User: The target is a bacterial peptidase C39 domain-containing protein, possibly just one domain of it: MLLNKVPFYPQEDYQCGPASLAGVMNYWGVDIKPEDIAKEIYSSSARGTLDIDMLIYANKKGFHARQYAGNWEDLKTKIDGGYPLIVLVDYGFFVYRADHFMVVVGYNEDGVTVNSGKTGHAFIEKEKFLRSWGKANYWTLFIKK

The starting design is a 67-residue minibinder: SKMSLEERIEEAFEIVVNIILDEPEEEALRLMGRVAERYGVPEGSEEYRELRRRAWERVKERRRARQ

Here is the predicted structure of the unmutated complex.
């Protein structure tokens, strides 16, 4: 299953949160740029975007937004229903965290298709995805109009 | 910008009501606390206790209006 109309906003720095929000908001027909989102919610002290600010921002823009701990079956249900998901993954090791926001736009039995960093429609194998998502407590942001 | 405490409380209240409308109580309390703290309304404050009371009252009203 692939939601191929989710725009991809490539970025190289701490802008993964705003890029993910812009992708999903534009998918729902709200024209907004990642840089404008970053002006409101990028935190220099956090060197990125605070996860609670993702939820607050979506609400302030008039979306129905829900943050929860997701799972594989829920991910499949949401994508099948036409709902891309913003997820937080942790690519760190041991006590080191490397948090990253990305948009899940598709899946198959072998993994997920994501808009992430500099790569649109990147494929991540299921075991790798679930491991990194699990390290971020399966953090999921669902947004709809 | 230069939001007063009262303006921050009212903005947090509106956001909280929308965010928790369909959440179970435990999750709603967690989200309320996080939003309030983000707006400079600490969970230990009288302002937060009043915000929480008002938010639940509003959520109950909105839930009834949907039934």
């Amino acid at each position: 299953m692939l939601l191929n109309k989710v725009p991809f906003y490539p970025q190289e720095d701490y802008q993964c949160g705003p890029a993910s929000l812009a992708g999903v908001m534009n998918y729902w027909g709200v024209d907004i740029k990642p840089e404008d989102i970053a002006k409101e919610i990028y935190s220099s002290s956090a060197r990125g975007t605070l996860d609670i600010d993702m939820l607050i921002y979506a609400n302030k823009k008039g979306f129905h937004a829900r943050q929860y701990a997701g799972n594989w079956e829920d991910l499949k249900t949401k994508i099948d229903g036409g709902y891309p998901l913003i997820v937080l993954v942790d690519y760190g090791f041991f006590v080191y965290r490397a948090d990253h926001f990305m948009v899940v736009v598709g899946y198959n039995e072998d993994g997920v298709t994501v808009n992430s960093g500099k790569t649109g429609h990147a494929f991540i194998e299921k075991e790798k995805f679930l491991r990194s998502w699990g390290k971020a407590n399966y953090w999921t942001l669902f947004i709809k109009k | 910008s230069k939001m007063s405490l009262e303006e921050r409380i009212e903005e947090a209240f509106e956001i909280v009501v929308n965010i928790i409308l369909d959440e179970p109580e435990e999750e709603a309390l967690r989200l309320m606390g996080r939003v309030a703290e983000r707006y400079g309304v600490p969970e230990g404050s009288e302002e937060y206790r009043e915000l929480r009371r008002r938010a639940w009252e509003r959520v109950k009203e909105r839930r009834r209006a949907r039934q």

Where do they meet?

Advisor: The site spans the target's Leu50, a helical stretch from Asp51 to Lys60, and a strand from His64 to Tyr68. The binder approaches with its first two helices and their connecting loop. All structures and outcomes here are computed predictions, and none comes from an assay. Each variant is compared with the parent sequence, meaning the best design so far.

User: What does Arg34Lys do to the binder?

Advisor: Arg34, in helix 2, forms a salt bridge with the target's Asp51 and rests against its Ile52. Predicted affinity rises, and this variant becomes the parent sequence. Lysine keeps both contacts, while the binder's Glu23 stops packing against the target's Arg66. The contacts don't explain the gain.

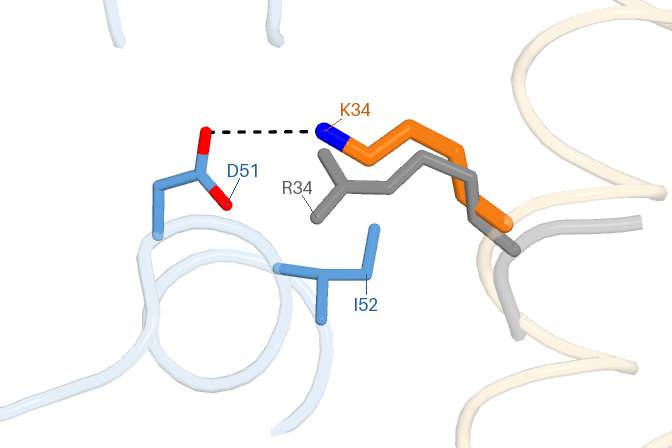
Arg34Lys beside Asp51 and Ile52, with the old side chain gray, the new one orange and target residues blue. The close-ups each come from a single predicted structure, whose polar contacts are dashed; the text counts only contacts that most of the models share.

User: What about Ile19Phe/Arg38Glu?

Advisor: Ile19, in helix 1, touches the target's Leu55 and Asn59. Arg38, in helix 2, lies against the target's Leu50, Ile52, Asp53 and Ile56, pairing its charge with Asp53. The edits are expected to hurt badly, and no reliable complex emerges. Glutamate may repel Asp53, though the bulkier phenylalanine could also contribute.

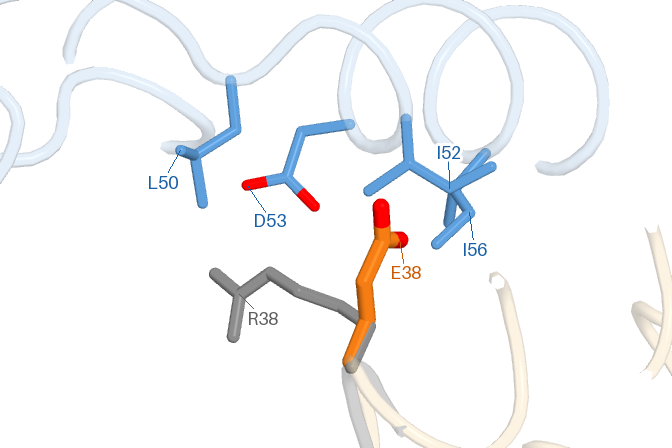
Arg38Glu overlaid on the parent's pose, near the target's Leu50, Ile52, Asp53 and Ile56.

User: And Ile15Val/Glu23Ile?

Advisor: Ile15, in helix 1, sits against the target's Ile56 and Lys60, and Glu23, in the loop, makes a salt bridge with its Arg66. The modelled interaction gets much weaker, and the binder's placement becomes uncertain. Shortening one side chain and removing the other's charge could each play a part.

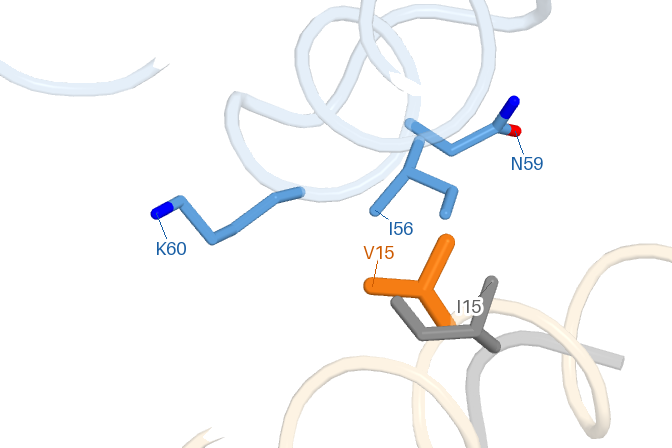
Ile15Val with the target's Ile56, Asn59 and Lys60.

User: How does Lys34Ala fare?

Advisor: Lys34 pairs with the target's Asp51 and touches its Ile52. Predicted affinity falls. Alanine still reaches Ile52 but cannot form the salt bridge, suggesting that the positive charge is useful here.

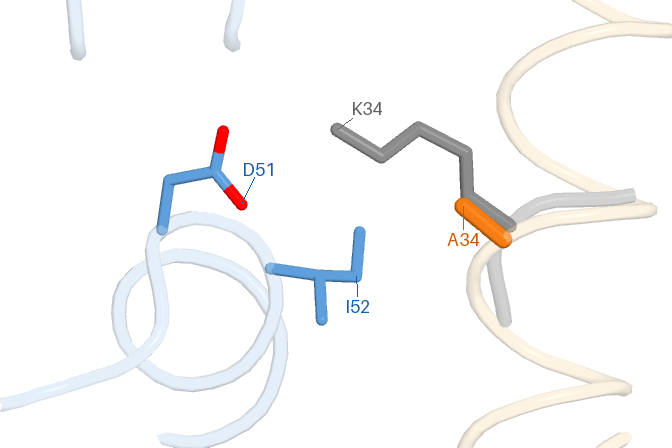
Lys34Ala beside the target's Asp51 and Ile52.

User: What happens with Ile15Tyr?

Advisor: This replaces the isoleucine resting on the target's Ile56 and Lys60, and the modelled interaction weakens sharply. Tyrosine touches both residues, but the binder's Glu11 loses its salt bridge with Lys60. The large ring may disturb that neighboring pair.

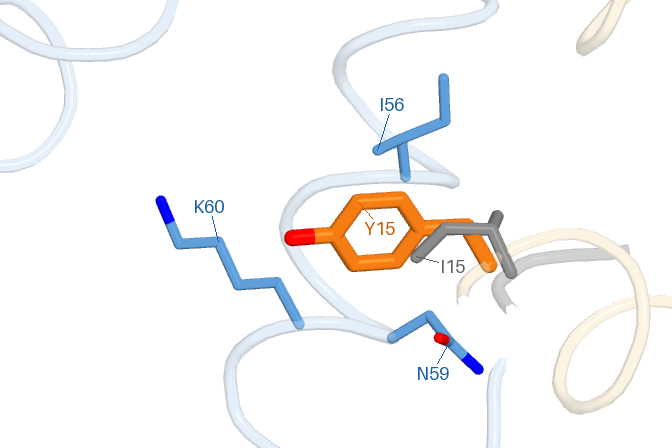
Ile15Tyr among the target's Ile56, Asn59 and Lys60.

User: What about Glu23His/Arg38Leu?

Advisor: Glu23 and Arg38 form salt bridges with the target's Arg66 and Asp53, respectively, and Arg38 also covers the nonpolar patch around Ile52. The pair is expected to hurt. His23 leans on Arg66 and hydrogen-bonds to the target's Gln67 backbone, while Leu38 only grazes Asp53 and Ile56.

Elsewhere, the binder's Asp22 gains hydrogen bonds to the target's His64 and Ala65, but Ile15, Ile19 and Arg30 each lose a contact. The new bonds apparently cannot offset the losses.

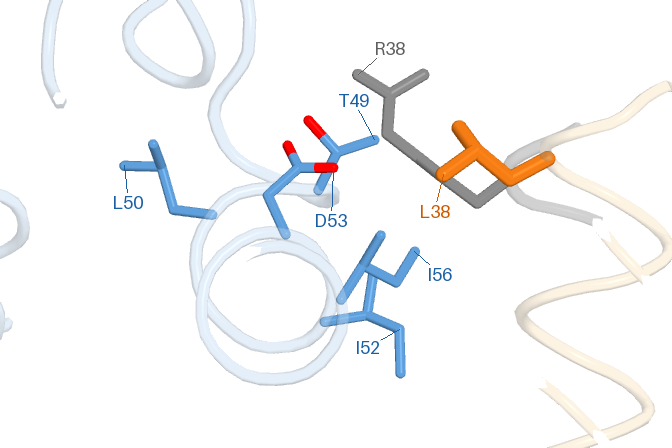
Arg38Leu with the target's Thr49, Leu50, Ile52, Asp53 and Ile56.

User: And Ile19Ala/Arg30Gly?

Advisor: Ile19 contacts the target's Leu55 and Asn59, while Arg30, in helix 2, hydrogen-bonds to its Gln67. Predicted affinity falls steeply. Ala19 retains only Leu55 and Gly30 makes no lasting contact, although the binder's Ile15 now reaches Asn59. Lost contacts may be responsible, as may glycine's tendency to loosen a helix.

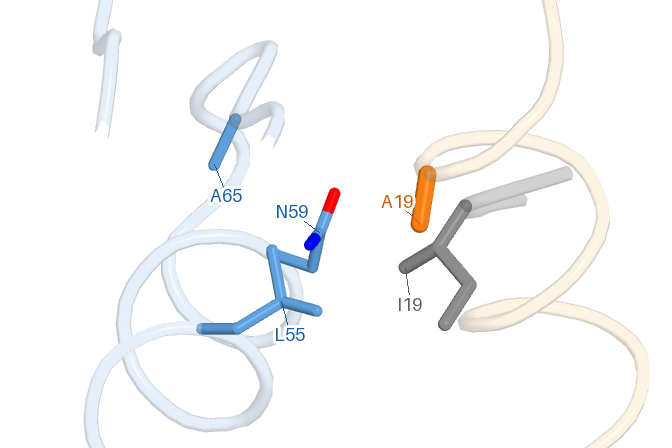
Ile19Ala near the target's Leu55, Asn59 and Ala65.

User: What does Glu23Arg do?

Advisor: It reverses the charge that pairs with the target's Arg66, and is expected to hurt considerably. Arg23 lies against Arg66, putting two positive charges close together, so repulsion is a likely cause. The binder's Arg30 also loses its hydrogen bond to the target's Gln67, while Ile15 picks up the target's Asn59.

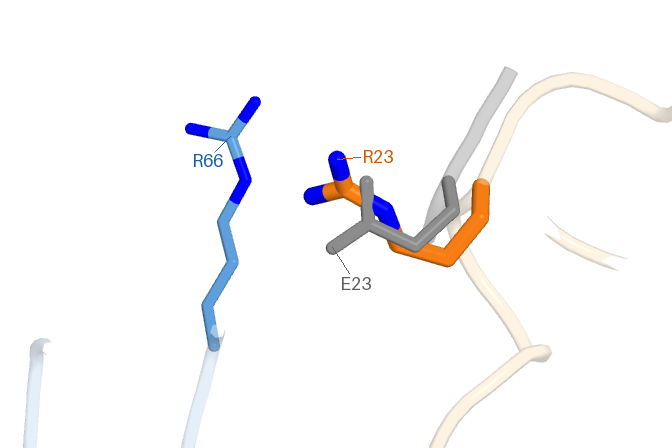
Glu23Arg beside the target's Arg66.

User: How about Ala12Leu/Arg62Tyr?

Advisor: Neither Ala12, in helix 1, nor Arg62, in helix 3, has a persistent contact with the target. The modelled interaction gets weaker. The replacements make no steady contact either, so the interface offers no explanation; an effect on the binder's own fold is possible.

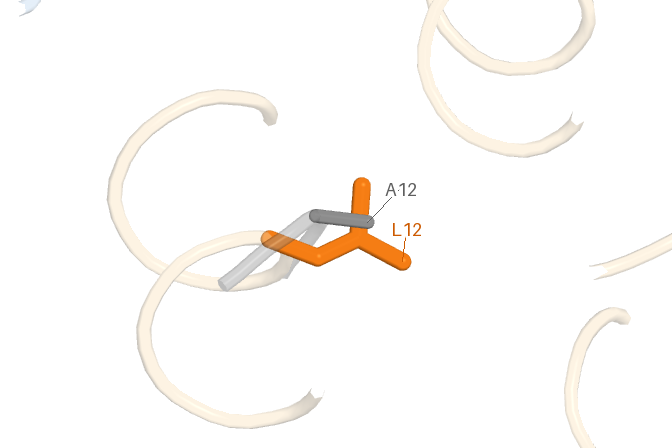
Ala12Leu, with no target residue near enough to draw.

User: What comes of Ile19Met/Arg30Glu?

Advisor: Ile19 rests on the target's Leu55 and Asn59, and Arg30 donates a hydrogen bond to its Gln67. Predicted affinity drops a long way, leaving no trustworthy binding arrangement. Glutamate cannot donate that bond and methionine is more flexible than isoleucine, but their effects cannot be separated.

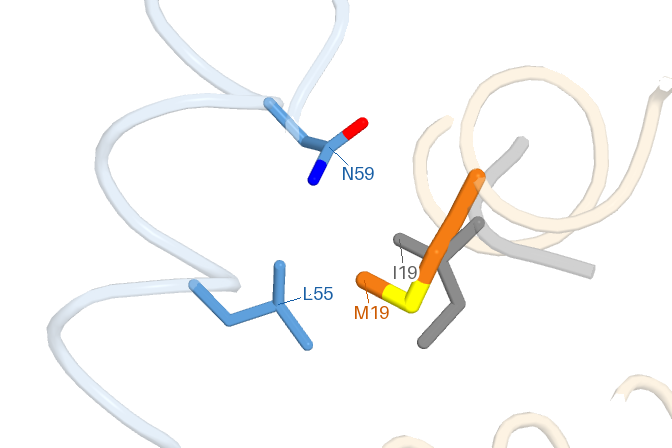
Ile19Met near the target's Leu55 and Asn59.

User: And Val35Trp/Arg38Tyr?

Advisor: Val35, in helix 2, nestles against the target's Ile52 and Ile56. Arg38 shares that patch and pairs with the target's Asp53. The modelled interaction gets far weaker, with no dependable docking position. Two aromatic rings may crowd the patch, and tyrosine cannot supply the salt bridge.

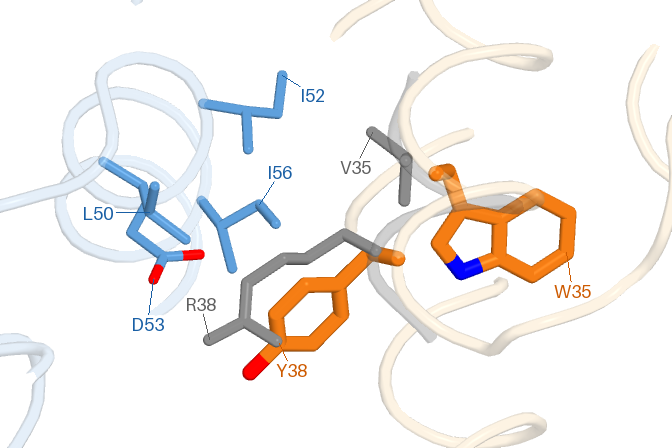
Val35Trp/Arg38Tyr overlaid on the parent's pose, by the target's Leu50, Ile52, Asp53 and Ile56.

User: What about Asn18Ile?

Advisor: Asn18, in helix 1, only brushes the target's Asn59. The edit is expected to hurt greatly. Isoleucine finds no stable contact, the binder's Glu23 loses its salt bridge with the target's Arg66, and Arg38 slips off the target's Ile56. These scattered losses suggest a shift in how the binder sits.

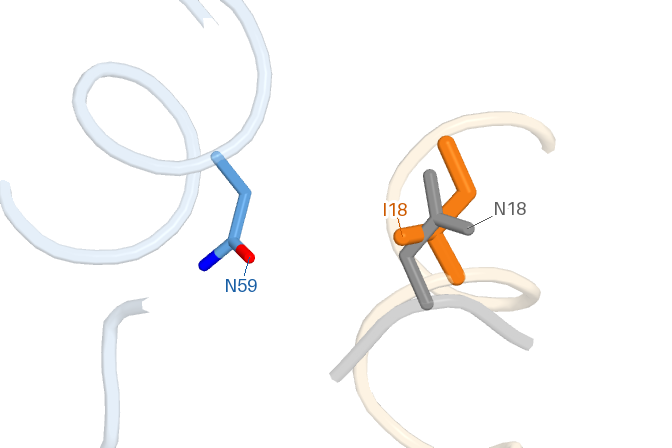
Asn18Ile near the target's Asn59.

User: How does Arg30Ser/Tyr39Gln do?

Advisor: Arg30 hydrogen-bonds to the target's Gln67, and Tyr39, in helix 2, leans on its Ile56. Predicted affinity falls heavily, and the complex cannot be modelled with confidence. Serine may be too short to reach Gln67, while glutamine offers Ile56 less nonpolar surface; either could matter.

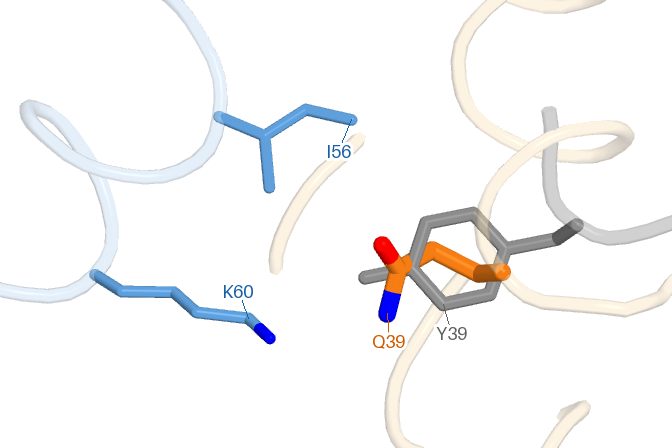
Tyr39Gln near the target's Ile56 and Lys60.

User: And Ile15Val/Glu23Asp?

Advisor: Ile15 touches the target's Ile56 and Lys60, and Glu23 pairs with its Arg66. The modelled interaction is much weaker. Asp23 preserves the salt bridge, while Val15 keeps Ile56 but loses Lys60. Both variants containing Val15 fare poorly, hinting that valine is too short, though neither tests it alone.

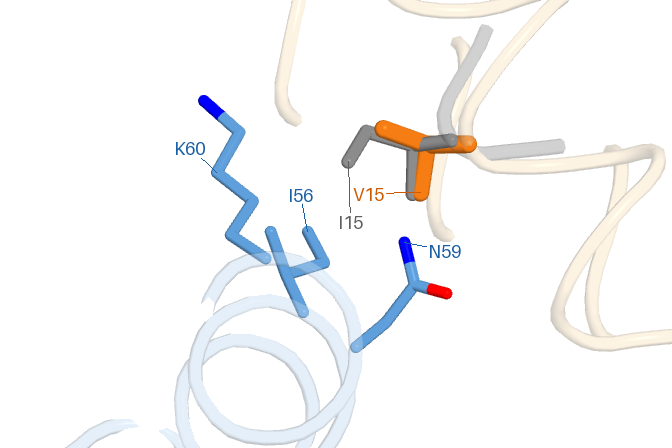
Ile15Val alongside the target's Ile56, Asn59 and Lys60.

User: What happens with Asp22Glu/Glu23Ala?

Advisor: Asp22, at the end of helix 1, just skims the target's His64, and Glu23 has its salt bridge with the target's Arg66. The edits are expected to help, and both carry forward into the new parent sequence.

Glu22 rests against His64 and hydrogen-bonds to it, probably thanks to its extra length. Ala23 hardly meets Arg66, but the binder's Pro24 and Glu27 now lie against that arginine. The binder's Ile15 gains the target's Asn59, while Ile19 loses both its contacts. The small alanine may let its neighbors approach, but neither edit can be credited alone.

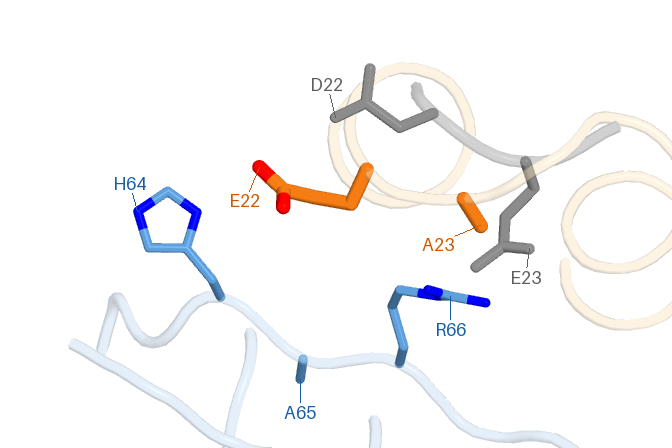
Asp22Glu/Glu23Ala with the target's His64, Ala65 and Arg66.

User: What about Val35Leu?

Advisor: Val35 sits against the target's Ile52 and Ile56. With leucine, predicted affinity falls. Both contacts survive, and the binder's Ile19 regains the target's Leu55 and Asn59. However, Ile15 and Asn18 lose their links to Asn59, and the binder's Leu31 leaves the target's Gln67. The larger side chain may nudge the helices out of position.

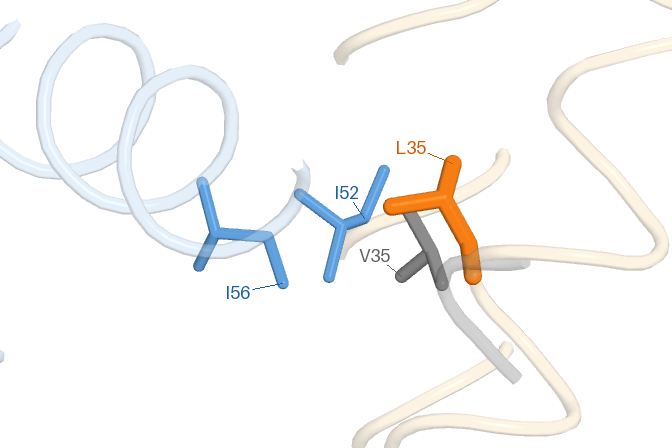
Val35Leu beside the target's Ile52 and Ile56.

User: And Glu27Asn?

Advisor: In this parent sequence, Glu27, in helix 2, lies along the target's Arg66 and forms a salt bridge with it. The modelled interaction gets far weaker. Asparagine only grazes the target's Gln67 and Tyr68. The binder's Arg30 loses its bond to the Gln67 backbone and Leu31 leaves Gln67, though Ile19 regains the target's Leu55. With alanine at 23, Glu27 probably supplies the main countercharge for Arg66.

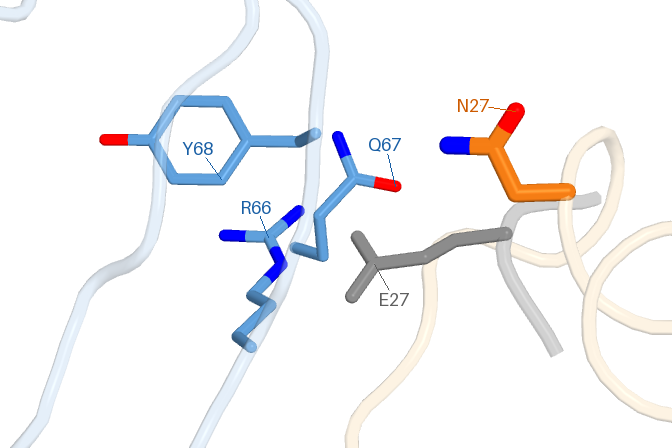
Glu27Asn near the target's Arg66, Gln67 and Tyr68.

User: What does Arg38Trp do?

Advisor: Arg38 spans the target's Leu50, Ile52 and Ile56 and pairs with its Asp53. The edit is expected to hurt severely, and no convincing bound arrangement is found. Tryptophan probably cannot replace arginine's combination of a flexible stem and a charged tip, consistent with the other replacements here.

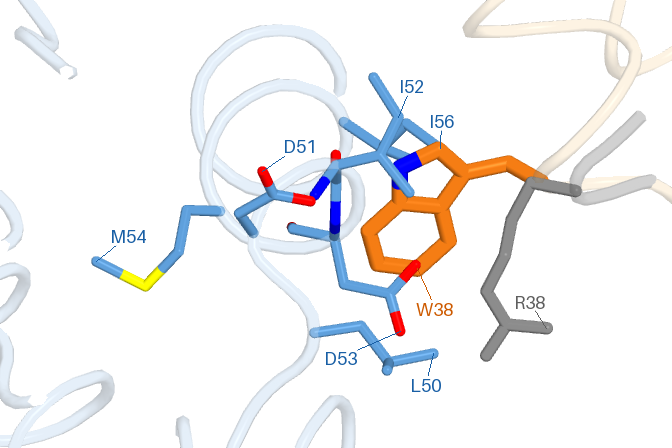
Arg38Trp overlaid on the parent's pose, with the target's Leu50, Asp51, Ile52, Asp53, Met54 and Ile56.

User: How about Glu22Tyr/Lys34Tyr?

Advisor: Glu22 touches and hydrogen-bonds to the target's His64, while Lys34 pairs with its Asp51 and contacts its Ile52. Predicted affinity plunges, and the binder has no well-defined placement. Losing the Asp51 salt bridge plausibly contributes, as with alanine at 34, but either ring might also fit poorly.

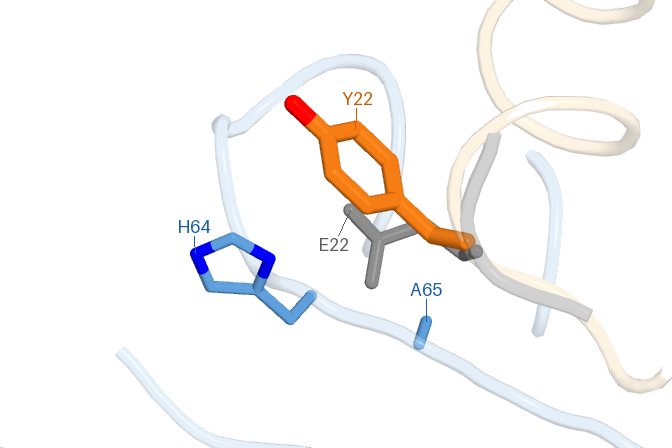
Glu22Tyr overlaid on the parent's pose, near the target's His64 and Ala65.

User: Which design comes out best overall?

Advisor: The one carrying Asp22Glu/Glu23Ala/Arg34Lys, whose predicted binding is far stronger than the starting design's and whose interface is confidently modelled: SKMSLEERIEEAFEIVVNIILEAPEEEALRLMGKVAERYGVPEGSEEYRELRRRAWERVKERRRARQ

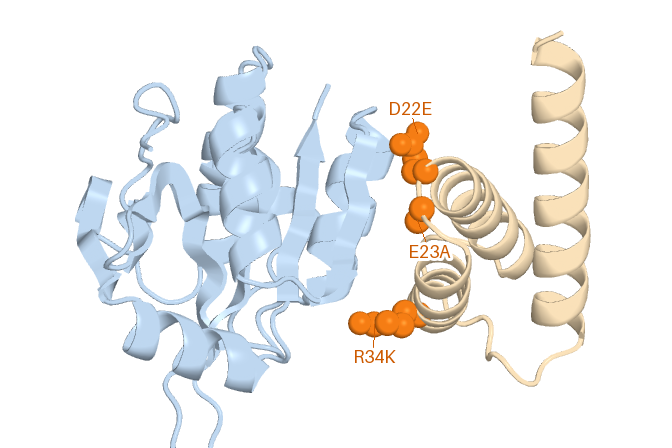
The final complex, with the target pale blue, the binder pale orange and side chains that differ from the start as orange spheres.

User: What does this target want from a binder?

Advisor: The predictions favor a closely fitted nonpolar center bordered by complementary charges. The binder's Ile15, Val35, Tyr39 and the stem of Arg38 cover the target's Ile52 and Ile56, with Leu31 against the target's Leu55. Isoleucine suits position 15, and a compact valine suits 35.

Around that center, they favor Lys34 and Arg38 opposite the target's Asp51 and Asp53, and Glu11 and Glu27 opposite its Lys60 and Arg66. Hydrogen bonds run from Asn18, Glu22 and Arg30 to the target's Asn59, His64 and Gln67, respectively. Alanine at 23 works alongside Glu22, with Pro24 and Glu27 meeting Arg66. Support for positions 22, 30 and 39 comes from paired edits, and Glu11, Pro24 and Leu31 are never varied.

The predictions argue against aromatic bulk at 15 or 38, a larger side chain at 35, isoleucine at 18, a positive charge at 23 facing Arg66, and removing the charges at 27, 34 or 38.